# Fitting an antibody Fv to a helical surface of RidA

The site considered here, on the bacterial enamine deaminase RidA, poses a problem of mixed chemistry. Its helices present aromatic and aliphatic side chains among amides, hydroxyls and charges, so a binder must cover nonpolar surface while compensating the polar groups it takes out of water.

The target sequence is: MQKRTIDSWKWAEGTNSVQAVEIKQCEGTLYCSGQVAIDANGIPSSGNMREQFIQTTQNLEQLIKESGYECNGIVRLNVYTTSNNEFFSSCVDLYQGWIQKHNIKQATTLIEVAGLFAGLTIELEATVVK

The starting antibody Fv is: VH: QVQLQQSGADLVRPGASVKLSCTASGFTLSRHAMHWVKQRPEQGLEWIGRILDYYDNKKYAPKFQDKATLTADTSSNTAYLQLSSLTSEDTAVYYCGRLNSRDSWGQGTTLTVSS VL: DIVMTQSQKLMSTSVGDRVSITCKASQIVFFQLAWYQQKPGQSPKPLIYLGSFRYTGVPDRFTGSGSGTDFTLTINNVQSDDLADYFCLQFNRGGATFGAGTKLELK

Backbone model:
């Protein structure tokens, strides 16, 4: 597998993402459903966005590992928030730390949405290669 | 209530090492980026680095990469700043803090390096 | 690394005036620009986050504005309690940089 990152814009250096990821000859591609802060029994978190981010990344990590993939194989990440202001003010350190922990080099879309399942506030959708 | 309690003032000799502490109450320290800031007398603020212990993630300002070591202890809910090979340039007040929308700063620790 | 420049080290003002303190970044700063107030012997206190949002308890006479590389803290109707040092702070790629500070004093 050959992975190439493209980081064309100087303004984007602080975004914790790259502008594109090119993959040639990968052995597999995993398309994850969006993960949210729901536990194994289907109970939604009552926590704030920061607590939900931690649980959401744990759920995503578990899904990827159980599928026979690794988080460093994430090439695309969609981030859905119900408040971008809250995400940047209370979650960005966790987001940066999570990306660095797994050495993720990914194309990212981050958007604010009107709502998420069960009144939750953050959702992560990954595409993973190996 | 969120509070950060820093260790008391310290007087040390040049060439020694010192370990400053910052203990959190009201939140789980390891799940927040904990920042350290230096302020020399009558001078501005210098960012030393941060630790996000939950992800084993550390970042240092280039000036402090060989001077400072950041650690945390989950069981005591405490962050530490270790400074090595002390010189008079290390005489300062050192702050720990969360530097996001939920800012909380410690009271500062005065370190004096004197022969 | 991003350099944050506060070109005015000292500003003199009068109670009731409007004061603007500037901060210029050497590169574009996305979202994570903050302003802090510090009085002698005290820890820094947060005023503004994300360029323009006030922390809880900060009077509305403090406003943050600007984007990209040019940021301004405006204090309307200056009070004697507003006499302090003011610092901008940016975060980028998990690192951070302070401006050198601007001291606000009475004429």
């Amino acid at each position: 597998m050959q992975k190439r990152t493209i980081d064309s814009w100087k303004w984007a250096e602080g975004t914790n993402s790259v502008q594109a990821v090119e993959i040639k000859q990968c052995e597999g591609t995993l398309y994850c459903s969006g993960q949210v802060a729901i536990d194994a029994n289907g109970i939604p978190s009552s926590g704030n966005m920061r607590e939900q981010f931690i649980q959401t990344t744990q759920n995503l990590e578990q899904l990827i590992k159980e599928s026979g993939y690794e988080c460093n194989g994430i090439v695309r990440l969609n981030v859905y928030t119900t408040s971008n202001n809250e995400f940047f003010s209370s979650c960005v350190d966790l987001y940066q730390g999570w990306i660095q922990k797994h050495n993720i080099k990914q194309a990212t879309t981050l958007i604010e949405v009107a709502g998420l399942f069960a009144g939750l506030t953050i959702e992560l959708e990954a595409t993973v290669v190996k | 209530q969120v509070q950060l309690q820093q260790s008391g003032a310290d007087l040390v000799r040049p060439g020694a090492s010192v370990k400053l502490s910052c203990t959190a109450s009201g939140f789980t320290l390891s799940r927040h980026a904990m920042h350290w800031v230096k302020q020399r007398p009558e001078q501005g603020l210098e960012w030393i680095g941060r630790i996000l212990d939950y992800y084993d993630n550390k970042k240092y300002a280039p000036k402090f990469q060989d001077k400072a070591t950041l650690t945390a202890d989950t069981s005591s809910n405490t962050a530490y700043l270790q400074l090595s090979s002390l010189t008079s340039e290390d005489t300062a007040v050192y702050y720990c803090g969360r530097l996001n929308s939920r800012d909380s700063w410690g009271q500062g620790t005065t370190l004096t390096v004197s022969s | 690394d991003i350099v944050m420049t506060q070109s005015q080290k000292l500003m003199s003002t009068s109670v009731g005036d409007r004061v603007s303190i500037t901060c210029k970044a050497s590169q574009i700063v996305f979202f994570q620009l903050a302003w802090y107030q510090q009085k002698p012997g005290q820890s820094p206190k947060p005023l503004i986050y994300l360029g323009s949002f006030r922390y809880t308890g900060v009077p509305d006479r403090f406003t943050g504005s600007g984007s990209g590389t040019d940021f301004t803290l405006t204090i309307n109707n200056v009070q004697s309690d507003d006499l302090a040092d003011y610092f901008c702070l940016q975060f980028n790629r998990g690192g951070a940089t302070f401006g050198a500070g601007t001291k606000l004093e009475l004429k």

Every structure and every effect on binding is computed rather than measured. Binder residues are marked heavy or light and numbered sequentially along each chain.

## Trial 1: heavy Y55H and light F53T

Heavy Tyr55 lies against target Leu94, Gly97, Trp98 and Lys101, and light Phe53 against target Asn85. The variant is predicted to bind far less avidly than the starting design, which remains the running best. No reliable complex emerges; histidine may cover the nonpolar patch poorly, but neither change is isolated.

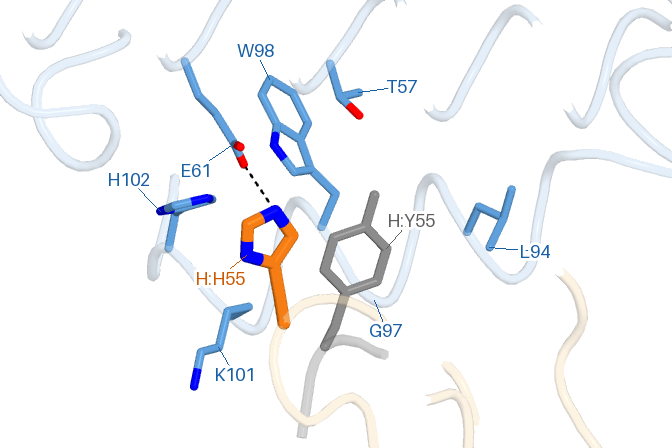
Heavy Y55H, with the old side chain gray, the new one orange, and target residues, including Leu94 and Trp98, blue. Throughout, dashed lines are the polar contacts of just the one model drawn; the description keeps to bonds found in a majority of the models.

## Trial 2: heavy R50T, Y55G and N57D, and light F30L

Heavy Arg50 grazes target Gln96 and Gln100, heavy Tyr55 covers the patch around target Trp98, heavy Asn57 hydrogen-bonds to target Gln100, and light Phe30 meets target Trp11. With these changes, predicted binding weakens sharply. The Fv cannot be placed with confidence, plausibly in part because glycine leaves that patch bare.

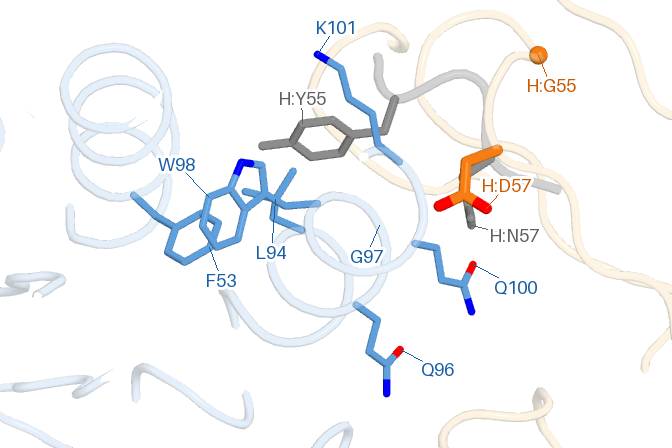
Heavy Y55G and N57D, laid onto the earlier pose, near target Trp98 and Gln100.

## Trial 3: heavy N57H and light Y49G, L50Y and N92T

Heavy Asn57 bonds to target Gln100, light Tyr49 rests on target Ser89, light Leu50 contacts target Asn85 and Phe88, and light Asn92 brushes target Gly14. The prediction classifies this mutant as strongly affinity-reducing. Without a dependable pose, one can only suspect that shifting bulk between neighbouring light-chain positions spoils their fit.

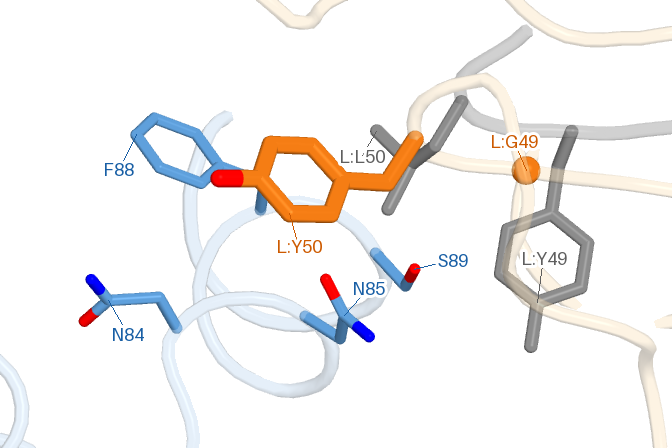
Light L50Y and Y49G near target Asn85, Phe88 and Ser89.

## Trial 4: heavy N100D and light Y49F

Heavy Asn100 just reaches target Ser89, against which the framework residue light Tyr49 sits. Carrying both changes, the Fv is expected to be a weaker binder than the running best. Both replacements keep these contacts, which therefore do not explain the loss.

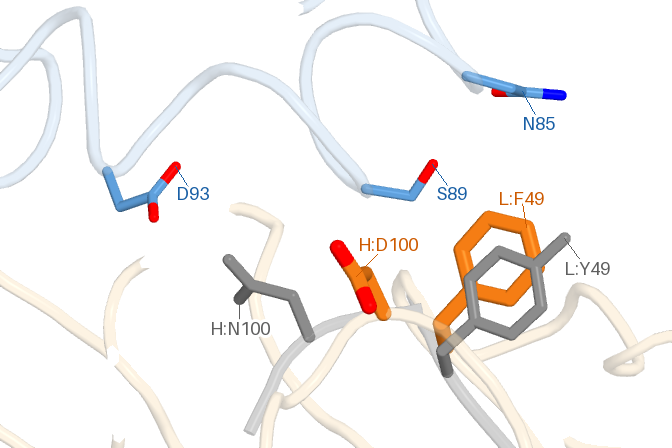
Light Y49F and heavy N100D near target Ser89 and Asp93.

## Trial 5: light Y55F and N92V

Light Tyr55 has no persistent target contact, and light Asn92 only skims target Gly14. The variant is expected to bind about as well as the running best and is not carried forward. Valine settles against target Gly14, apparently to little effect.

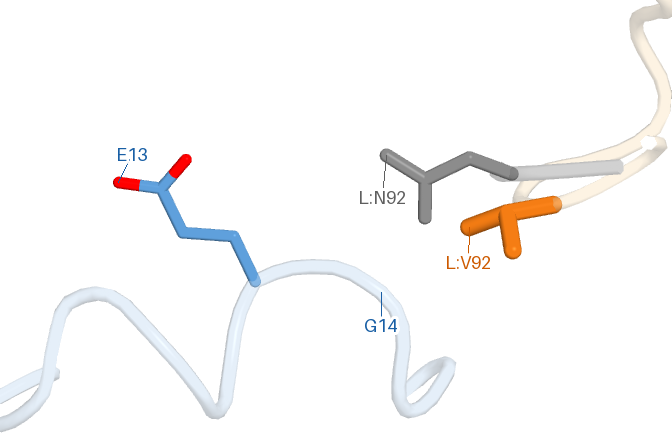
Light N92V beside target Glu13 and Gly14.

## Trial 6: heavy S101T and light F31A

Heavy Ser101 hydrogen-bonds to the backbone of target Ser89, and light Phe31 leans on target Phe88. With these changes, modelled binding holds steady, and the running best stands. Threonine trades the bond for packing against target Ser89 and Ser90, alanine loses contact, and light Ile28 now reaches target Trp11. The gains may offset the losses.

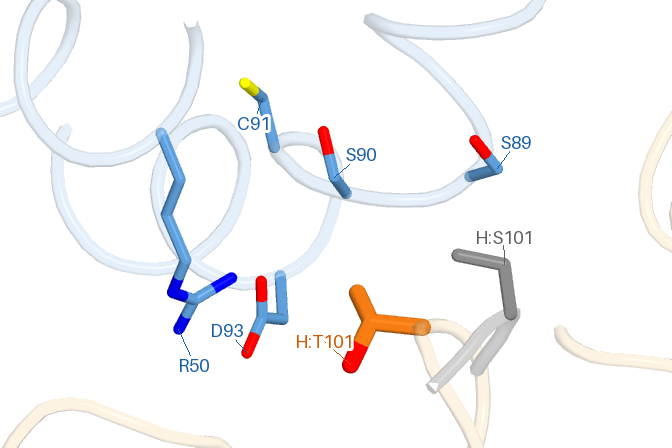
Heavy S101T near target Ser89 and Ser90, with the old binder laid onto the new pose.

## Trial 7: heavy Y54N and light Y49F, F53L and R93L

Heavy Tyr54 contacts target Ile54 and hydrogen-bonds to target Gln58. Light Tyr49 and Phe53 meet target Ser89 and Asn85 respectively, while light Arg93 bonds to the backbone of target Glu13. The computed classification is strongly affinity-reducing. No trustworthy pose results, and with several interface positions altered together, the cause remains open.

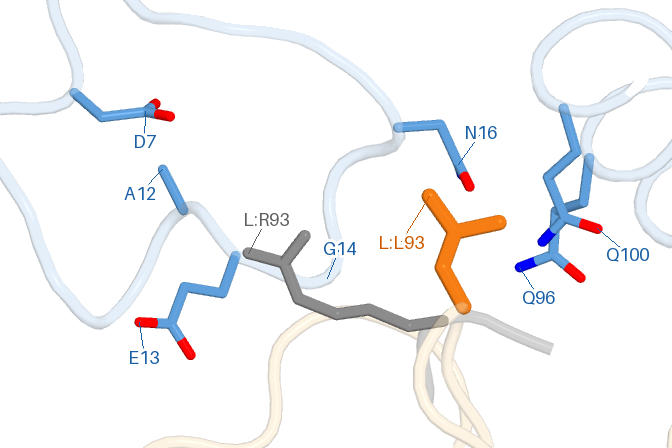
Light R93L near target Glu13 and Gly14.

## Trial 8: heavy Y54H and light F53W

These changes exchange the rings of heavy Tyr54, beside target Ile54 and Gln58, and light Phe53, beside target Asn85. Carrying them, the Fv is expected to be a much weaker binder than the running best. Its placement is uncertain; histidine may be too polar for its neighbour, target Ile54, or tryptophan too bulky for its site.

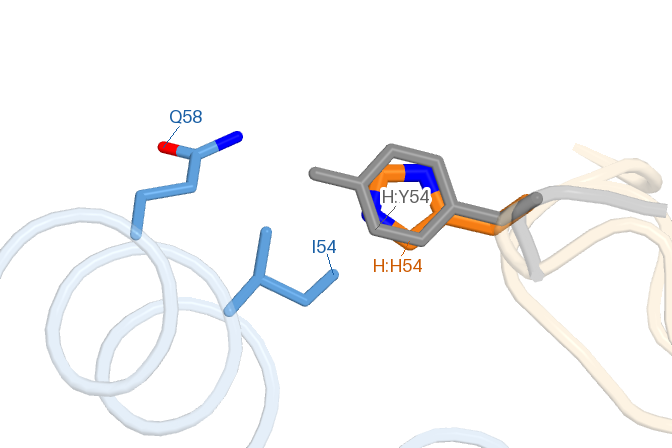
Heavy Y54H beside target Ile54 and Gln58.

## Trial 9: heavy A33S and light F53D, N92V and R93S

Heavy Ala33 touches target Asp93 and bonds to it through the binder backbone. Light Phe53 meets target Asn85, light Asn92 grazes target Gly14, and light Arg93 bonds to target Glu13. The variant is predicted to bind more avidly and becomes the running best.

Heavy Ser33 adds a side-chain hydrogen bond to target Asp93, light Asp53 forms one with target Asn85, and light Val92 covers target Gly14. Together these may outweigh the bond lost by light Ser93, which only brushes target Gly14 and Gln96.

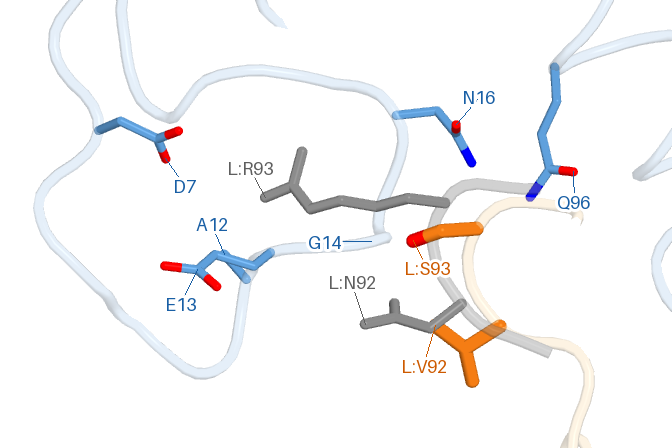
Light R93S and N92V near target Glu13, Gly14 and Gln96.

## Trial 10: heavy Y54N and S101W, and light F30I and L50T

Heavy Tyr54 engages target Ile54 and Gln58, heavy Ser101 bonds to target Ser89, light Phe30 meets target Trp11, and light Leu50 spans target Asn85, Phe88 and Ser89. With these changes, predicted binding weakens greatly. Asparagine loses contact, isoleucine scarcely reaches the target, and threonine releases target Phe88. Tryptophan's packing against target Asn48, Arg50 and Ser90 seemingly cannot compensate.

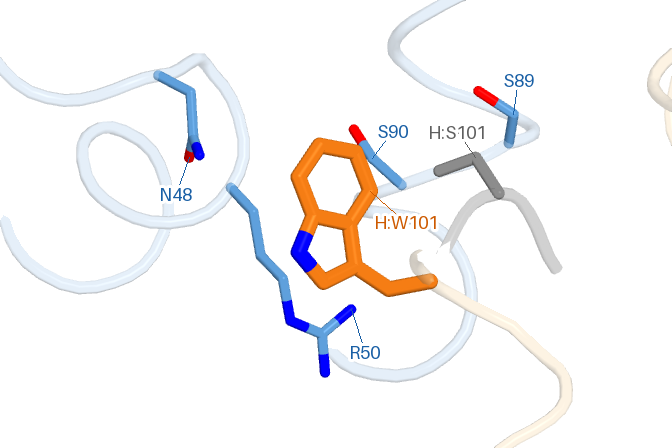
Heavy S101W near target Asn48, Arg50 and Ser90, with the old binder laid onto the new pose.

## Trial 11: heavy R31T and N57A

Heavy Arg31 touches target Ile54 and bonds through its backbone to target Arg50, while heavy Asn57 bonds to target Gln100. This mutant is predicted to be strongly affinity-enhancing and becomes the running best.

Threonine preserves both of arginine's contacts, and alanine fits against target Gly97 and Gln100. Heavy Arg50 now hydrogen-bonds to target Gln100, while heavy Tyr55 reaches target Phe53 and bonds to target Thr57. The smaller side chains may let their neighbours seat more closely, although their contributions cannot be separated.

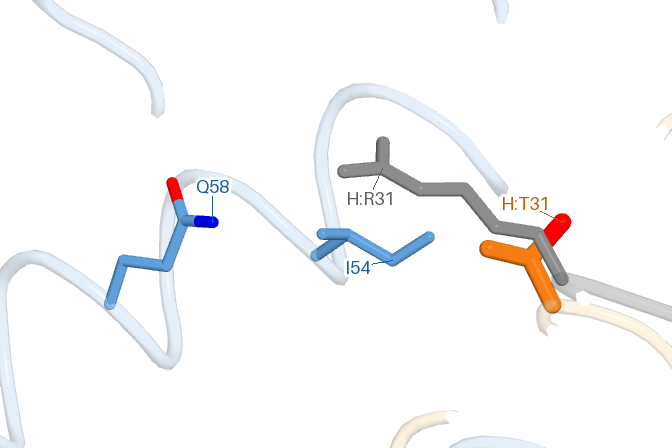
Heavy R31T beside target Ile54 and Gln58.

## Trial 12: heavy Y55G and S101G, and light I28F and F30Y

Heavy Tyr55 fills the patch around target Trp98, heavy Ser101 engages target Ser89, and light Ile28 and Phe30 meet target Trp11, the latter also target Thr15. Carrying these changes, the Fv is modelled as a far weaker binder than the running best. No credible pose remains. Losing heavy Tyr55 is a plausible cause, shared with trials 1 and 2.

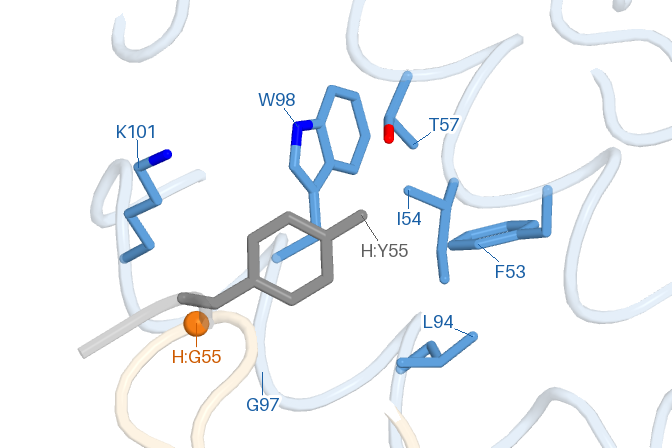
Heavy Y55G among target Phe53, Thr57, Leu94 and Trp98.

## Trial 13: heavy S33L and light F31L, D53E and G94N

Heavy Ser33, light Asp53 and the backbone of light Gly94 hydrogen-bond to target Asp93, Asn85 and Gln96 respectively; light Phe31 touches target Phe88. The variant is expected to bind far less avidly than the running best.

Both leucines maintain packing, heavy Leu33 keeps its backbone bond, and light Gln32 gains target Val92. However, the side-chain bond to target Asp93 and the bonds to target Asn85 and Gln96 disappear, and heavy Tyr55 leaves target Phe53. The polar pairings probably demand precise geometry.

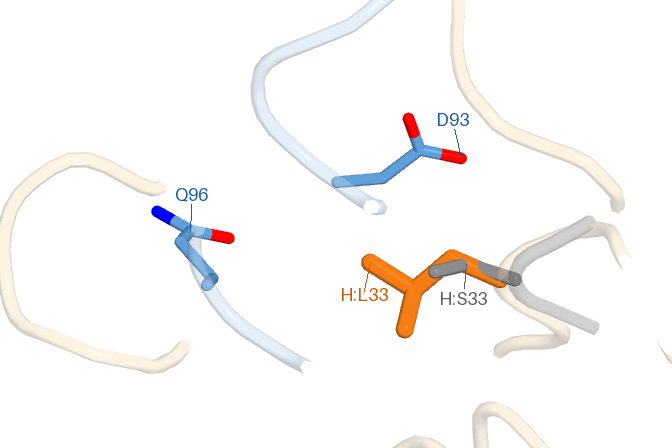
Heavy S33L beside target Asp93 and Gln96.

## Trial 14: heavy Y54V, K58I and N100D, and light F91S

Heavy Tyr54 engages target Ile54 and Gln58, and the backbone of heavy Lys58 bonds to target Gln100. Heavy Asn100 grazes target Arg50 and Ser89, as light Phe91 does target Gln96. With these changes, predicted binding improves, giving a new running best.

Valine only brushes target Ile54 and Leu94, while the other replacements keep their predecessors' contacts. Heavy Tyr55 gains packing against target Thr57, but heavy His32 loses its packing against target Arg50, and heavy Ser33 and Ser101 lose backbone bonds. The contacts do not account for the improvement.

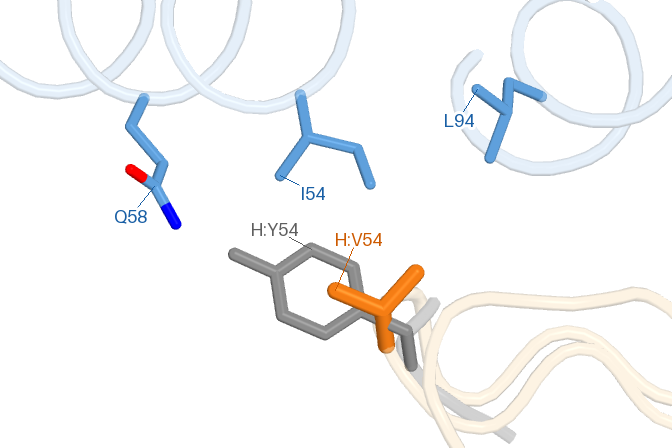
Heavy Y54V near target Ile54, Gln58 and Leu94.

## Trial 15: heavy L52G and Y55F

Heavy Leu52 rests on target Leu94, and heavy Tyr55 bonds to target Thr57 from within its patch. The prediction classifies this mutant as strongly affinity-reducing.

Phenylalanine retains the packing without the bond, and glycine loses contact. Heavy Asp53 and Val54 close on target Leu94 and Ile54, but heavy Ser33 releases target Asp93 and heavy Arg50 loses its bond to target Gln100. The missing hydroxyl, a shifted loop or both may be responsible.

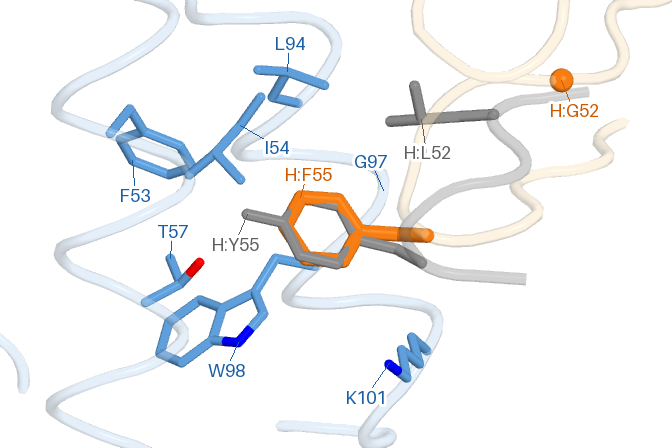
Heavy Y55F and L52G near target Thr57, Leu94 and Trp98.

## The resulting design

The best design is that of trial 14, which also inherits the changes of trials 9 and 11 and is predicted to bind far better than the start.

Its sequence is: VH: QVQLQQSGADLVRPGASVKLSCTASGFTLSTHSMHWVKQRPEQGLEWIGRILDVYDAIKYAPKFQDKATLTADTSSNTAYLQLSSLTSEDTAVYYCGRLDSRDSWGQGTTLTVSS VL: DIVMTQSQKLMSTSVGDRVSITCKASQIVFFQLAWYQQKPGQSPKPLIYLGSDRYTGVPDRFTGSGSGTDFTLTINNVQSDDLADYFCLQSVSGGATFGAGTKLELK

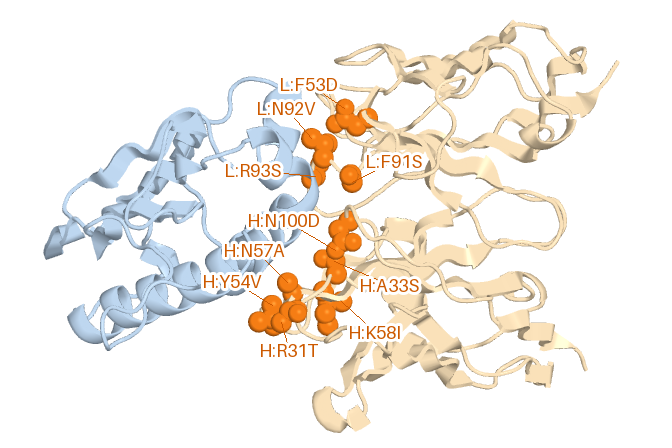
The whole final complex, with the target pale blue, the binder pale orange and side chains that differ from the start as orange spheres.

The predictions favour an interface centred on heavy Tyr55, whose ring covers the patch around target Leu94 and Trp98 and whose hydroxyl reaches target Thr57, with aliphatic heavy Leu52 alongside. Light Phe30, Tyr49 and Leu50 provide further packing against target Trp11, Ser89 and Phe88. Around these, the predictions favour compact residues at heavy 31 and 57 and short polar partners: serine at heavy 33 for target Asp93, and aspartate at light 53 for target Asn85. Heavy Arg50 and the backbones of heavy 58 and light Gly94 satisfy target Gln100 and Gln96.

The predictions disfavour combinations that replace heavy Tyr55, strip heavy Leu52, lengthen the short polar partners, or put asparagine or histidine at heavy 54, where valine is accommodated. Because every trial combines changes, each preference at a single position remains an inference.